# Fitting a nanobody to a YciI family protein

The site on this YciI family protein from Oligoflexus mixes greasy side chains with charged and polar ones across helices, strands and loops. A binder has to cover the former without stranding the latter away from water.

Target: MKLYIYDLALRPDYHDVSTWDDKVQEVFAQHGEFLNRAVQHGRVMFVGRTDTQPQDNYGLVVFEADNQADAEEFMNQDPAIARGVMMGRAFPFKILRVTDQARKWQAW

Starting nanobody (VHH): QVQLVESGGGLVQAGGSLKVSCAASGRTISTYVMAWFRQAPGKEREFVSGIKPDGSTEYADSVKGRFTISRDNTKNTVSLQMDSLKPEDTAVYYCAAVRYTWWLGLRPGYMKYWGQGTQVTVSS

Predicted starting complex, target first:
């Protein structure tokens, strides 16, 4: 097992949240459940996103994988990517520093 | 489709209290994030308070400790109790809703449904 990161961004067709129908909203709910389970199982070390408008927003997922192919397979299991609502790219990753205080910033 | 209608706005003296309410129809709001935003003349619409399906709440720093958001899933309503009101709280208050998702930001661009707004005026 090695560390990888994948980024996330909304595809342009989904930048206007007012146009999301029930199917799109369900994809985002499944996306959240996918990442939450992966964090609980220890496969994902960190999930974060920027806090700005949808068209500028992006996410980061730090996770364990055996190699690049396994990393891409895991990323493509994310419902947001699998259903074509978000796009992402996976890369090898190193954690350089982390503080014990990071948990106090866990978002709402 | 969800329709949102605010009520309870009005004129109140500084230091006073007011409760605004938002009635939702079309769907139950039990799985929705419900939020209040406000807009003063010449300013951008800003976040005031939000409440998740699990009951957890968030407040803008400017209102924390003075405002209390609550929801009643039986009546399909969300309310904002506003205490210790200041002239700076004068604005049109909007109810907004979106189905909860982890990608949610508490910004106007993430909200799917909006009410028409209710005016709150705080006199000095």
């Amino acid at each position: 097992m090695k560390l990888y990161i994948y980024d996330l961004a909304l595809r342009p067709d989904y930048h206007d949240v007012s146009t999301w129908d029930d199917k799109v909203q369900e994809v985002f709910a499944q996306h959240g459940e996918f990442l939450n389970r992966a964090v609980q199982h220890g496969r994902v070390m960190f999930v974060g996103r920027t806090d700005t408008q949808p068209q500028d927003n992006y996410g980061l997922v730090v996770f364990e994988a055996d190699n690049q192919a396994d990393a891409e397979e895991f990323m493509n299991q994310d419902p947001a990517i699998a259903r074509g609502v978000m796009m992402g790219r996976a890369f090898p990753f190193k954690i350089l520093r982390v503080t014990d205080q990071a948990r106090k910033w866990q978002a709402w | 489709q969800v329709q949102l209608v605010e009520s309870g706005g009005g004129l109140v003296q500084a230091g006073g209290s007011l409760k605004v309410s938002c009635a939702a129809s079309g769907r139950t709001i039990s799985t929705y994030v419900m939020a209040w935003f406000r807009q003063a003349p010449g300013k951008e619409r800003e976040f005031v308070s939000g409440i998740k399906p699990d009951g957890s709440t968030e407040y803008a720093d400017s209102v924390k400790g003075r405002f209390t958001i609550s929801r009643d899933n039986t009546k399909n309503t969300v309310s904002l109790q506003m205490d210790s009101l200041k002239p700076e709280d004068t604005a049109v208050y909007y109810c907004a809703a979106v189905r909860y998702t982890w990608w949610l930001g508490l910004r106007p661009g993430y909200m799917k449904y909006w009410g028409q707004g209710t005016q709150v005026t705080v006199s000095s």

Every structure and binding effect here is computed; none is measured. Numbering runs sequentially along each chain, without an antibody scheme. Swaps are always in the binder, whose binding loops are CDR1, CDR2 and CDR3, and each mutant is built on and compared with the best design so far.

## E58K+R107S

In CDR2, E58 packs against target W108. In CDR3, R107 forms a salt bridge and a backbone hydrogen bond with target D51 and rests on T52. The swaps produce a predicted gain in binding and are kept.

K58 still packs there, while S107 gives up the salt bridge. Binder W102 and W103 gain hydrogen bonds to the backbone of target G32 and F28, so the shorter side chain may let CDR3 settle differently, though neither swap is tested alone.

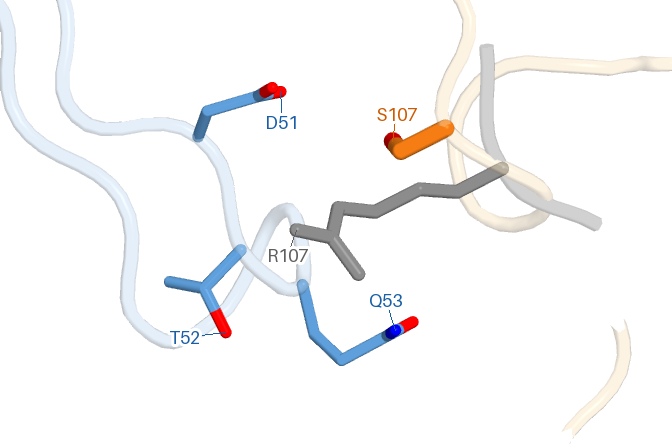
R107S beside target D51, T52 and Q53, with the old side chain gray, the new one orange and target residues blue. Throughout, dashed lines are the polar contacts of just the one model drawn; the text goes by what most predictions agree on, which may be fewer bonds.

## T57I+G109I+K112F

T57 in CDR2 grazes target W108, and G109 in CDR3 grazes V17, Q53 and P54. Also in CDR3, K112 hydrogen-bonds to the backbone of target S18 and W20. These swaps leave the nanobody a weaker predicted binder.

No reliable pose emerges. Phenylalanine cannot replace lysine's hydrogen bonds, which is one plausible cost.

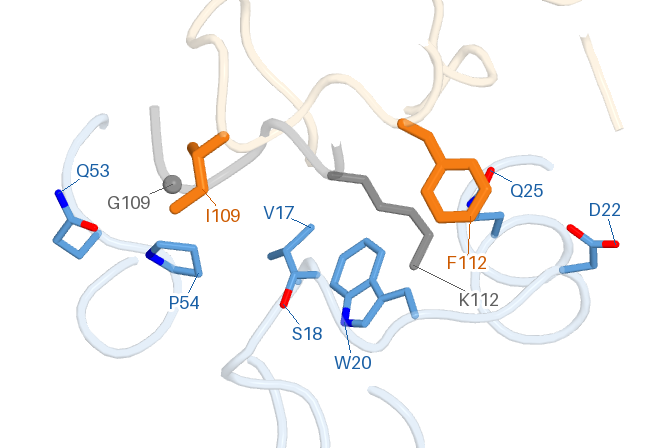
K112F and G109I with target V17, S18, W20, D22, Q25, Q53 and P54.

## T101S+W102I+Y110D

All three lie in CDR3. T101 skims target F28 and A29; W102 covers G32, L35, N36 and V47; Y110 packs on R49 and P54 and hydrogen-bonds to N57. The mutant is predicted to bind far more strongly and becomes the best design so far.

S101 packs on target F28 and hydrogen-bonds to its backbone, I102 retains G32, and D110 lies loosely near R49. Binder W103 gains packing on target L10, Y58 and G59. Smaller neighbours may let this tryptophan seat better, but the credit belongs to the group.

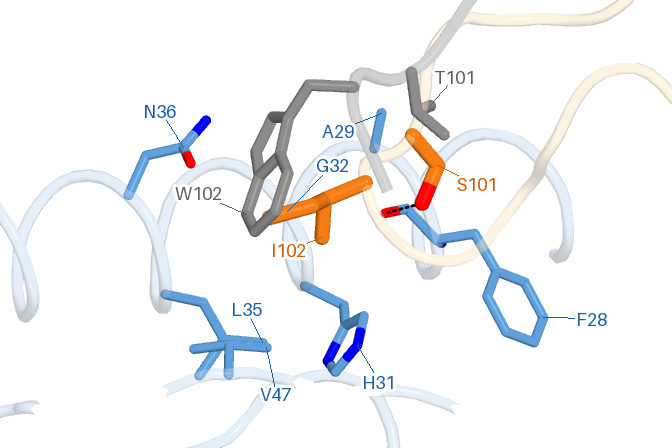
W102I and T101S with target F28, A29, H31, G32, L35, N36 and V47.

## G50A+Y113F

G50 in CDR2 is only just in reach of target W108, and Y113 in CDR3 brushes D22 and Q25. Predicted binding is severely impaired.

The model finds no dependable arrangement, and such faint original contacts do not explain the loss.

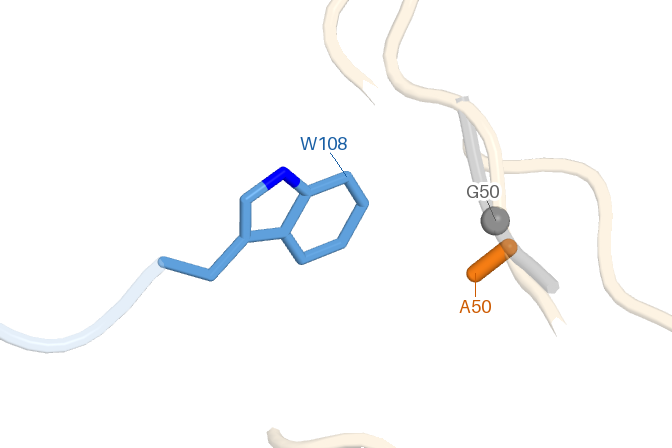
G50A near target W108.

## K52N+W103F+D110S

K52 in CDR2 packs on target W108 and hydrogen-bonds to its backbone. In CDR3, W103 nestles among target L10, F28, R49, N57, Y58, G59 and M86, while D110 grazes V17 and R49. For this mutant, computed binding is lower.

N52 loses the hydrogen bond, S110 makes little contact, and both F103 and binder S101 lose hold of target F28. The smaller ring probably fills the pocket less fully.

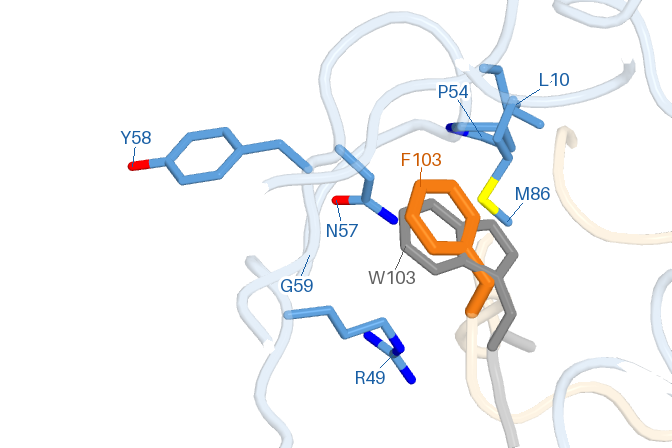
W103F among target L10, R49, P54, N57, Y58, G59 and M86.

## G50A+K58V

Both CDR2 positions face target W108, G50 distantly and K58 in direct contact. Against the best design so far, the mutant ranks lower for predicted binding.

A50 and V58 both pack on that tryptophan, so the contacts offer no clear explanation. G50A has now appeared in two losing mutants, which casts suspicion on it without isolating it.

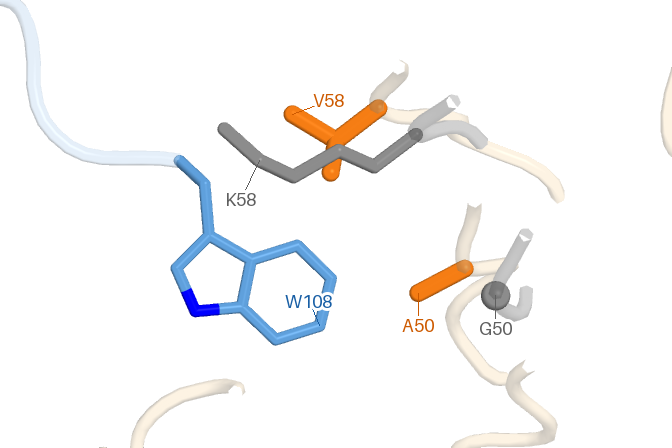
K58V and G50A beside target W108.

## S56V+G109L+D110G

S56 in CDR2 lies at the edge of target W108. In CDR3, G109 skirts target V17 and P54, and D110 skirts V17 and R49. The swaps produce a predicted loss in binding.

L109 reaches target Q53, and V56 and G110 touch little. Binder S101 loses its hydrogen bond to target F28, suggesting that added bulk or lost charge shifts the loop.

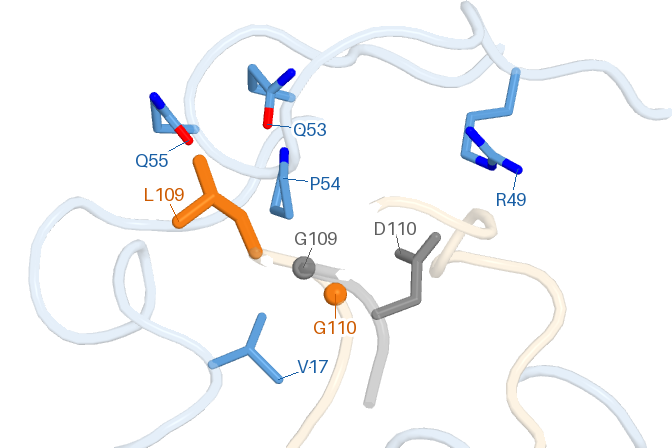
G109L and D110G with target V17, R49, Q53, P54 and Q55.

## S56I+M111F

S56 in CDR2 hardly meets target W108, and M111 in CDR3 hardly meets V17 and S18. The pair leaves the nanobody a stronger predicted binder and is carried forward.

Both new side chains remain peripheral. However, the backbone of binder R99 gains a hydrogen bond to target Q25, and binder K112 packs on target W20. The benefit may come indirectly, through the shape of CDR3.

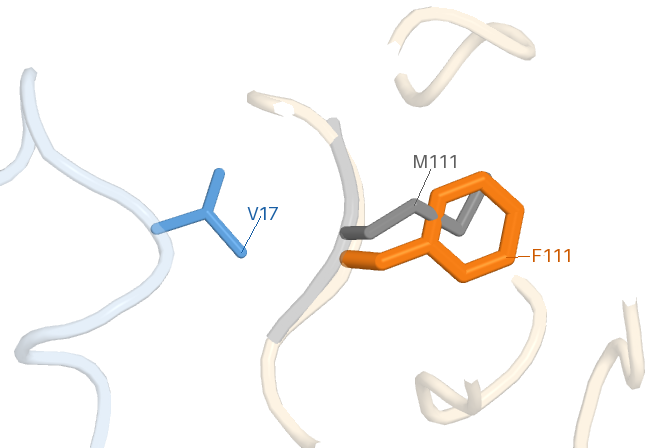
M111F near target V17.

## K52I+R99A+W103N

K52 in CDR2 holds target W108. In CDR3, R99 lies along the helix at target Q25 and A29, and W103 occupies the pocket lined by L10, F28 and M86. The mutant is expected to bind far more weakly.

Its placement is uncertain. Several established contacts are challenged at once, and a small, polar asparagine seems a poor substitute for tryptophan in a largely hydrophobic pocket.

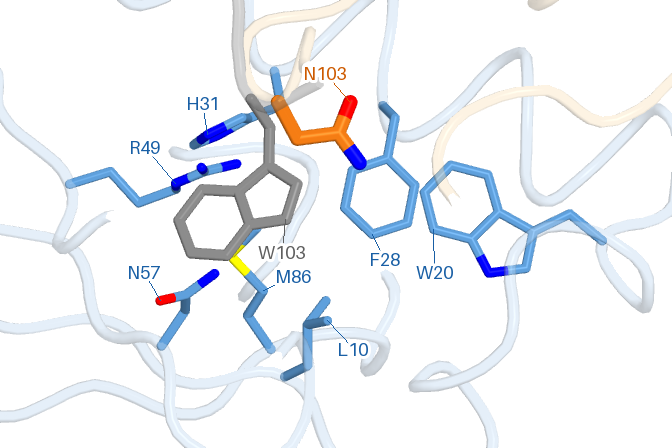
W103N laid onto the earlier design's pose, with target L10, W20, F28, H31, R49, N57 and M86.

## K52L+G109V+Y113R

K52 in CDR2 hydrogen-bonds to the backbone of target W108. In CDR3, G109 brushes target V17 and Y113 now hydrogen-bonds to Q25. Modelled binding is greatly impaired.

No trustworthy complex results. Leucine cannot donate lysine's hydrogen bond, although either CDR3 swap could also be responsible.

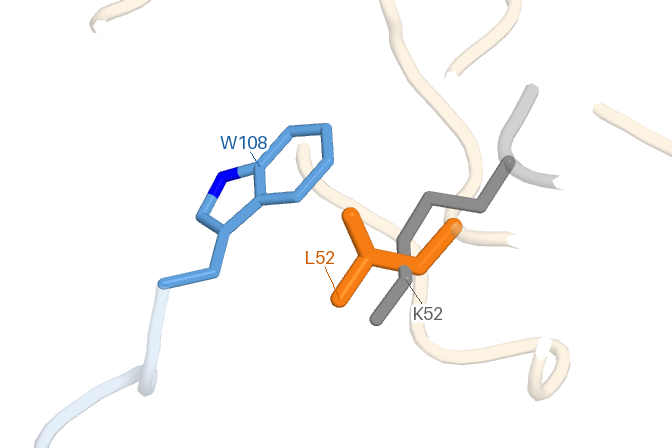
K52L beside target W108.

## I56S+Y100E+S101N

I56 in CDR2 grazes target W108. In CDR3, Y100 grazes target A29, and S101 hydrogen-bonds to the backbone of F28. Predicted binding is much lower.

S56 gains a hydrogen bond to target W108 and E100 stays marginal. N101 keeps its packing but loses the hydrogen bond, and binder R99 loses its own to target Q25. Serine may have the right reach for this helix.

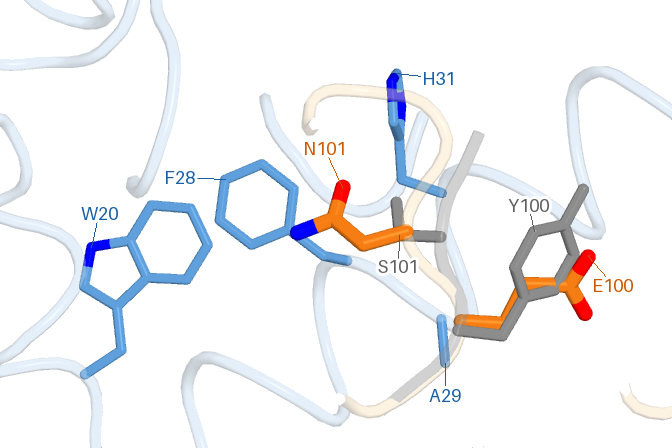
S101N and Y100E with target W20, F28, A29 and H31.

## V98N+G109S

Both sit in CDR3, V98 lightly touching target V17 and Q25, and G109 lightly touching V17. The mutant ranks higher for predicted binding, and both swaps are kept.

N98 has no stable target partner, but S109 packs on target P54, and binder I102 extends to target L35 and V47. Serine may add contact without the crowding of larger side chains. Binder R99 loses its hydrogen bond to target Q25, so that bond appears dispensable.

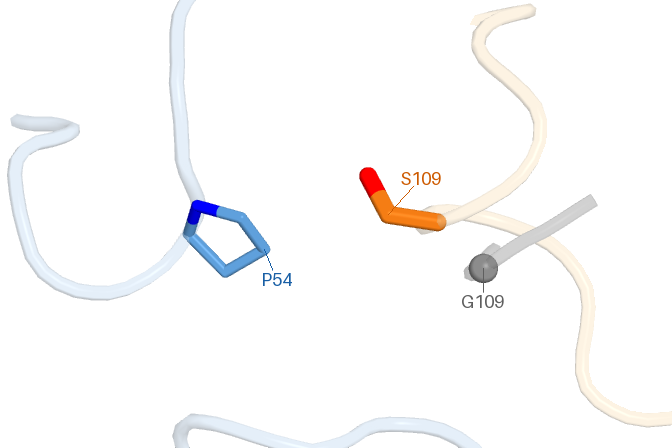
G109S beside target P54.

## V33A+K52R

V33 in CDR1 sits at the fringe of target W108, which K52 in CDR2 packs on and hydrogen-bonds to. The swaps produce a large predicted loss in binding.

R52 preserves both interactions, and A33 packs on the same tryptophan. Farther away, binder W103, L104 and Y113 lose contacts with target N57, W20 and Q25, respectively. The local contacts do not explain the result; a shift of the whole binder might.

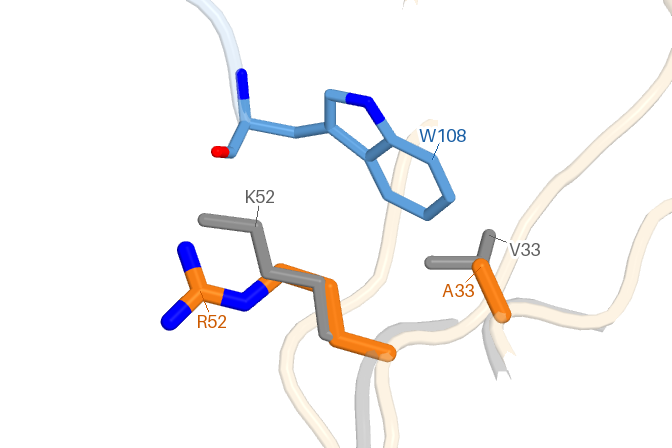
K52R and V33A beside target W108.

## R27Y+G50M

R27 in CDR1 forms a salt bridge with target D22, and G50 in CDR2 scarcely reaches target W108. These swaps leave the nanobody a much weaker predicted binder.

Y27 finds no lasting partner, M50 packs on target W108, and binder I102 slips off target L35. The lost charge pair is a likely cost, and a side chain at 50 again accompanies a decline.

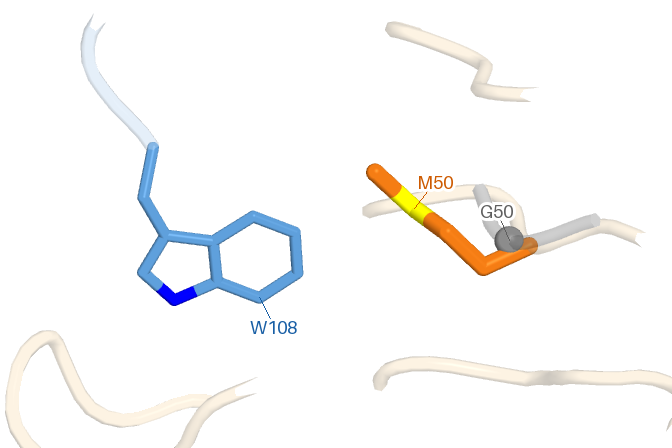
G50M beside target W108.

## W103F+S109W

In CDR3, W103 fills its pocket, with a backbone hydrogen bond to target R49, and S109 rests on target P54. The mutant is computed to bind far less strongly.

F103 loses that bond and trades target L10, N57 and Y58 for L8, H31 and G59. W109 spreads over target T52, Q53 and P54, while binder I102 and L104 lose target V47 and W20. Bulk at the edge and a smaller central ring may together unseat the loop.

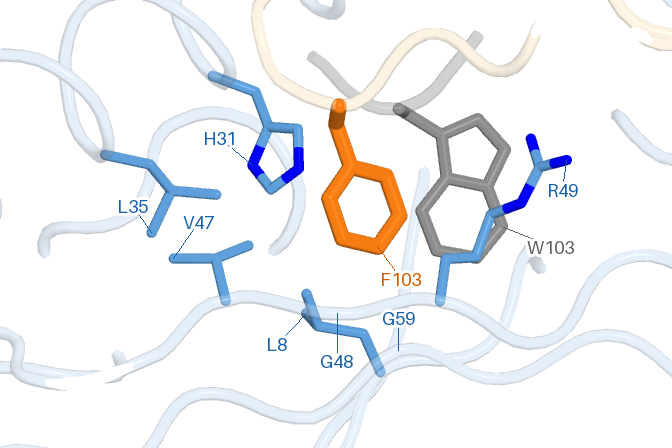
W103F among target L8, H31, L35, V47, G48, R49 and G59.

## I102P+S109G

In CDR3, I102 packs on target G32, L35 and V47, and S109 on P54. Predicted binding is sharply impaired.

P102 retains only target G32, and G109 falls back to glancing contact. Both swaps remove packing, and proline may also distort the backbone next to binder W103.

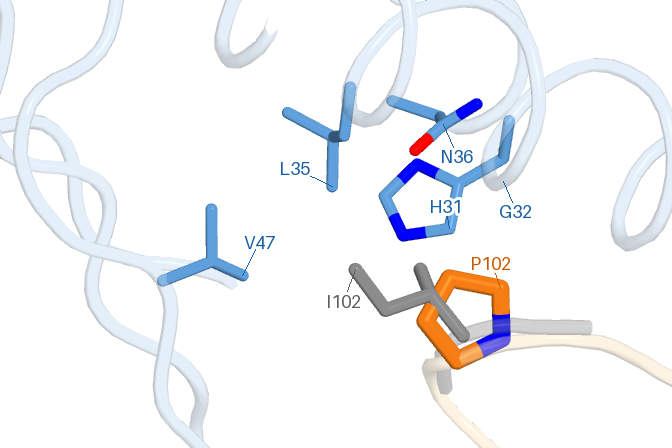
I102P with target H31, G32, L35, N36 and V47.

## I56G+D110N

I56 in CDR2 is marginal to target W108. D110 in CDR3 now forms a salt bridge with target R49, despite the like charge of target D51 nearby. Predicted binding is far lower.

G56 remains marginal, and N110 packs on target P54 with no salt bridge. Binder S101 and Y113 lose their hydrogen bonds to the target. The charge may help position CDR3, though glycine could also loosen CDR2.

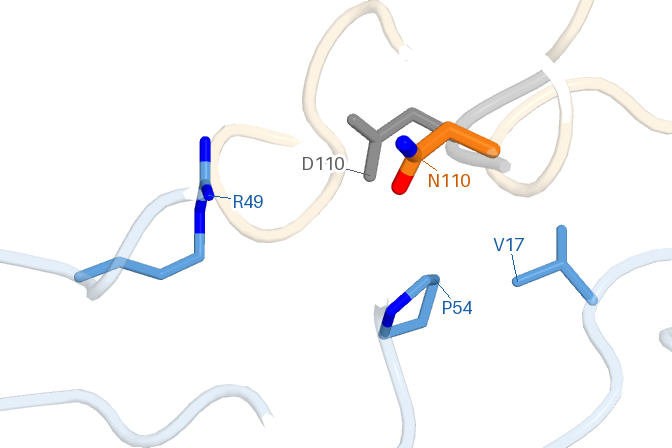
D110N with target V17, R49 and P54.

## The resulting design

The overall best combines S56I+E58K+V98N+T101S+W102I+R107S+G109S+Y110D+M111F. It is predicted to bind far better than the starting nanobody, with a confidently modelled interface.

Final sequence: QVQLVESGGGLVQAGGSLKVSCAASGRTISTYVMAWFRQAPGKEREFVSGIKPDGITKYADSVKGRFTISRDNTKNTVSLQMDSLKPEDTAVYYCAANRYSIWLGLSPSDFKYWGQGTQVTVSS

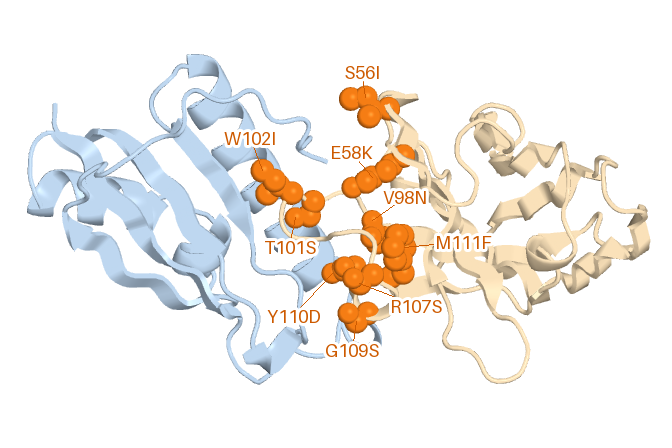
The final complex, with the target pale blue, the binder pale orange and side chains that differ from the start as orange spheres.

## What the predictions favor

Because swaps come in groups, preferences at single positions remain inferences. The predictions favor a CDR3 centred on tryptophan at 103, among target L10, F28, R49, N57, Y58 and M86. Beside it, they favor serine at 101 for the backbone of target F28, and isoleucine at 102 for target G32, L35 and V47. Small serines suit 107 and 109, facing target D51 and P54, and aspartate at 110 pairs with target R49.

Around this core, binder R27 and R99 pair with target D22 and E26, binder K112 hydrogen-bonds to the backbone of target S18 and W20, and binder Y113 to target Q25. Binder K52, K58 and L106 pack on target W108, with K52 also bonding to its backbone.

The predictions disfavor shrinking 103, putting proline at 102, placing larger hydrophobic groups at 109, removing the charge at 110, or replacing binder G50 or K52, even with arginine at 52. Extra local contact often accompanies weaker predicted binding, so a swap is best judged by how the whole of CDR3 sits afterward.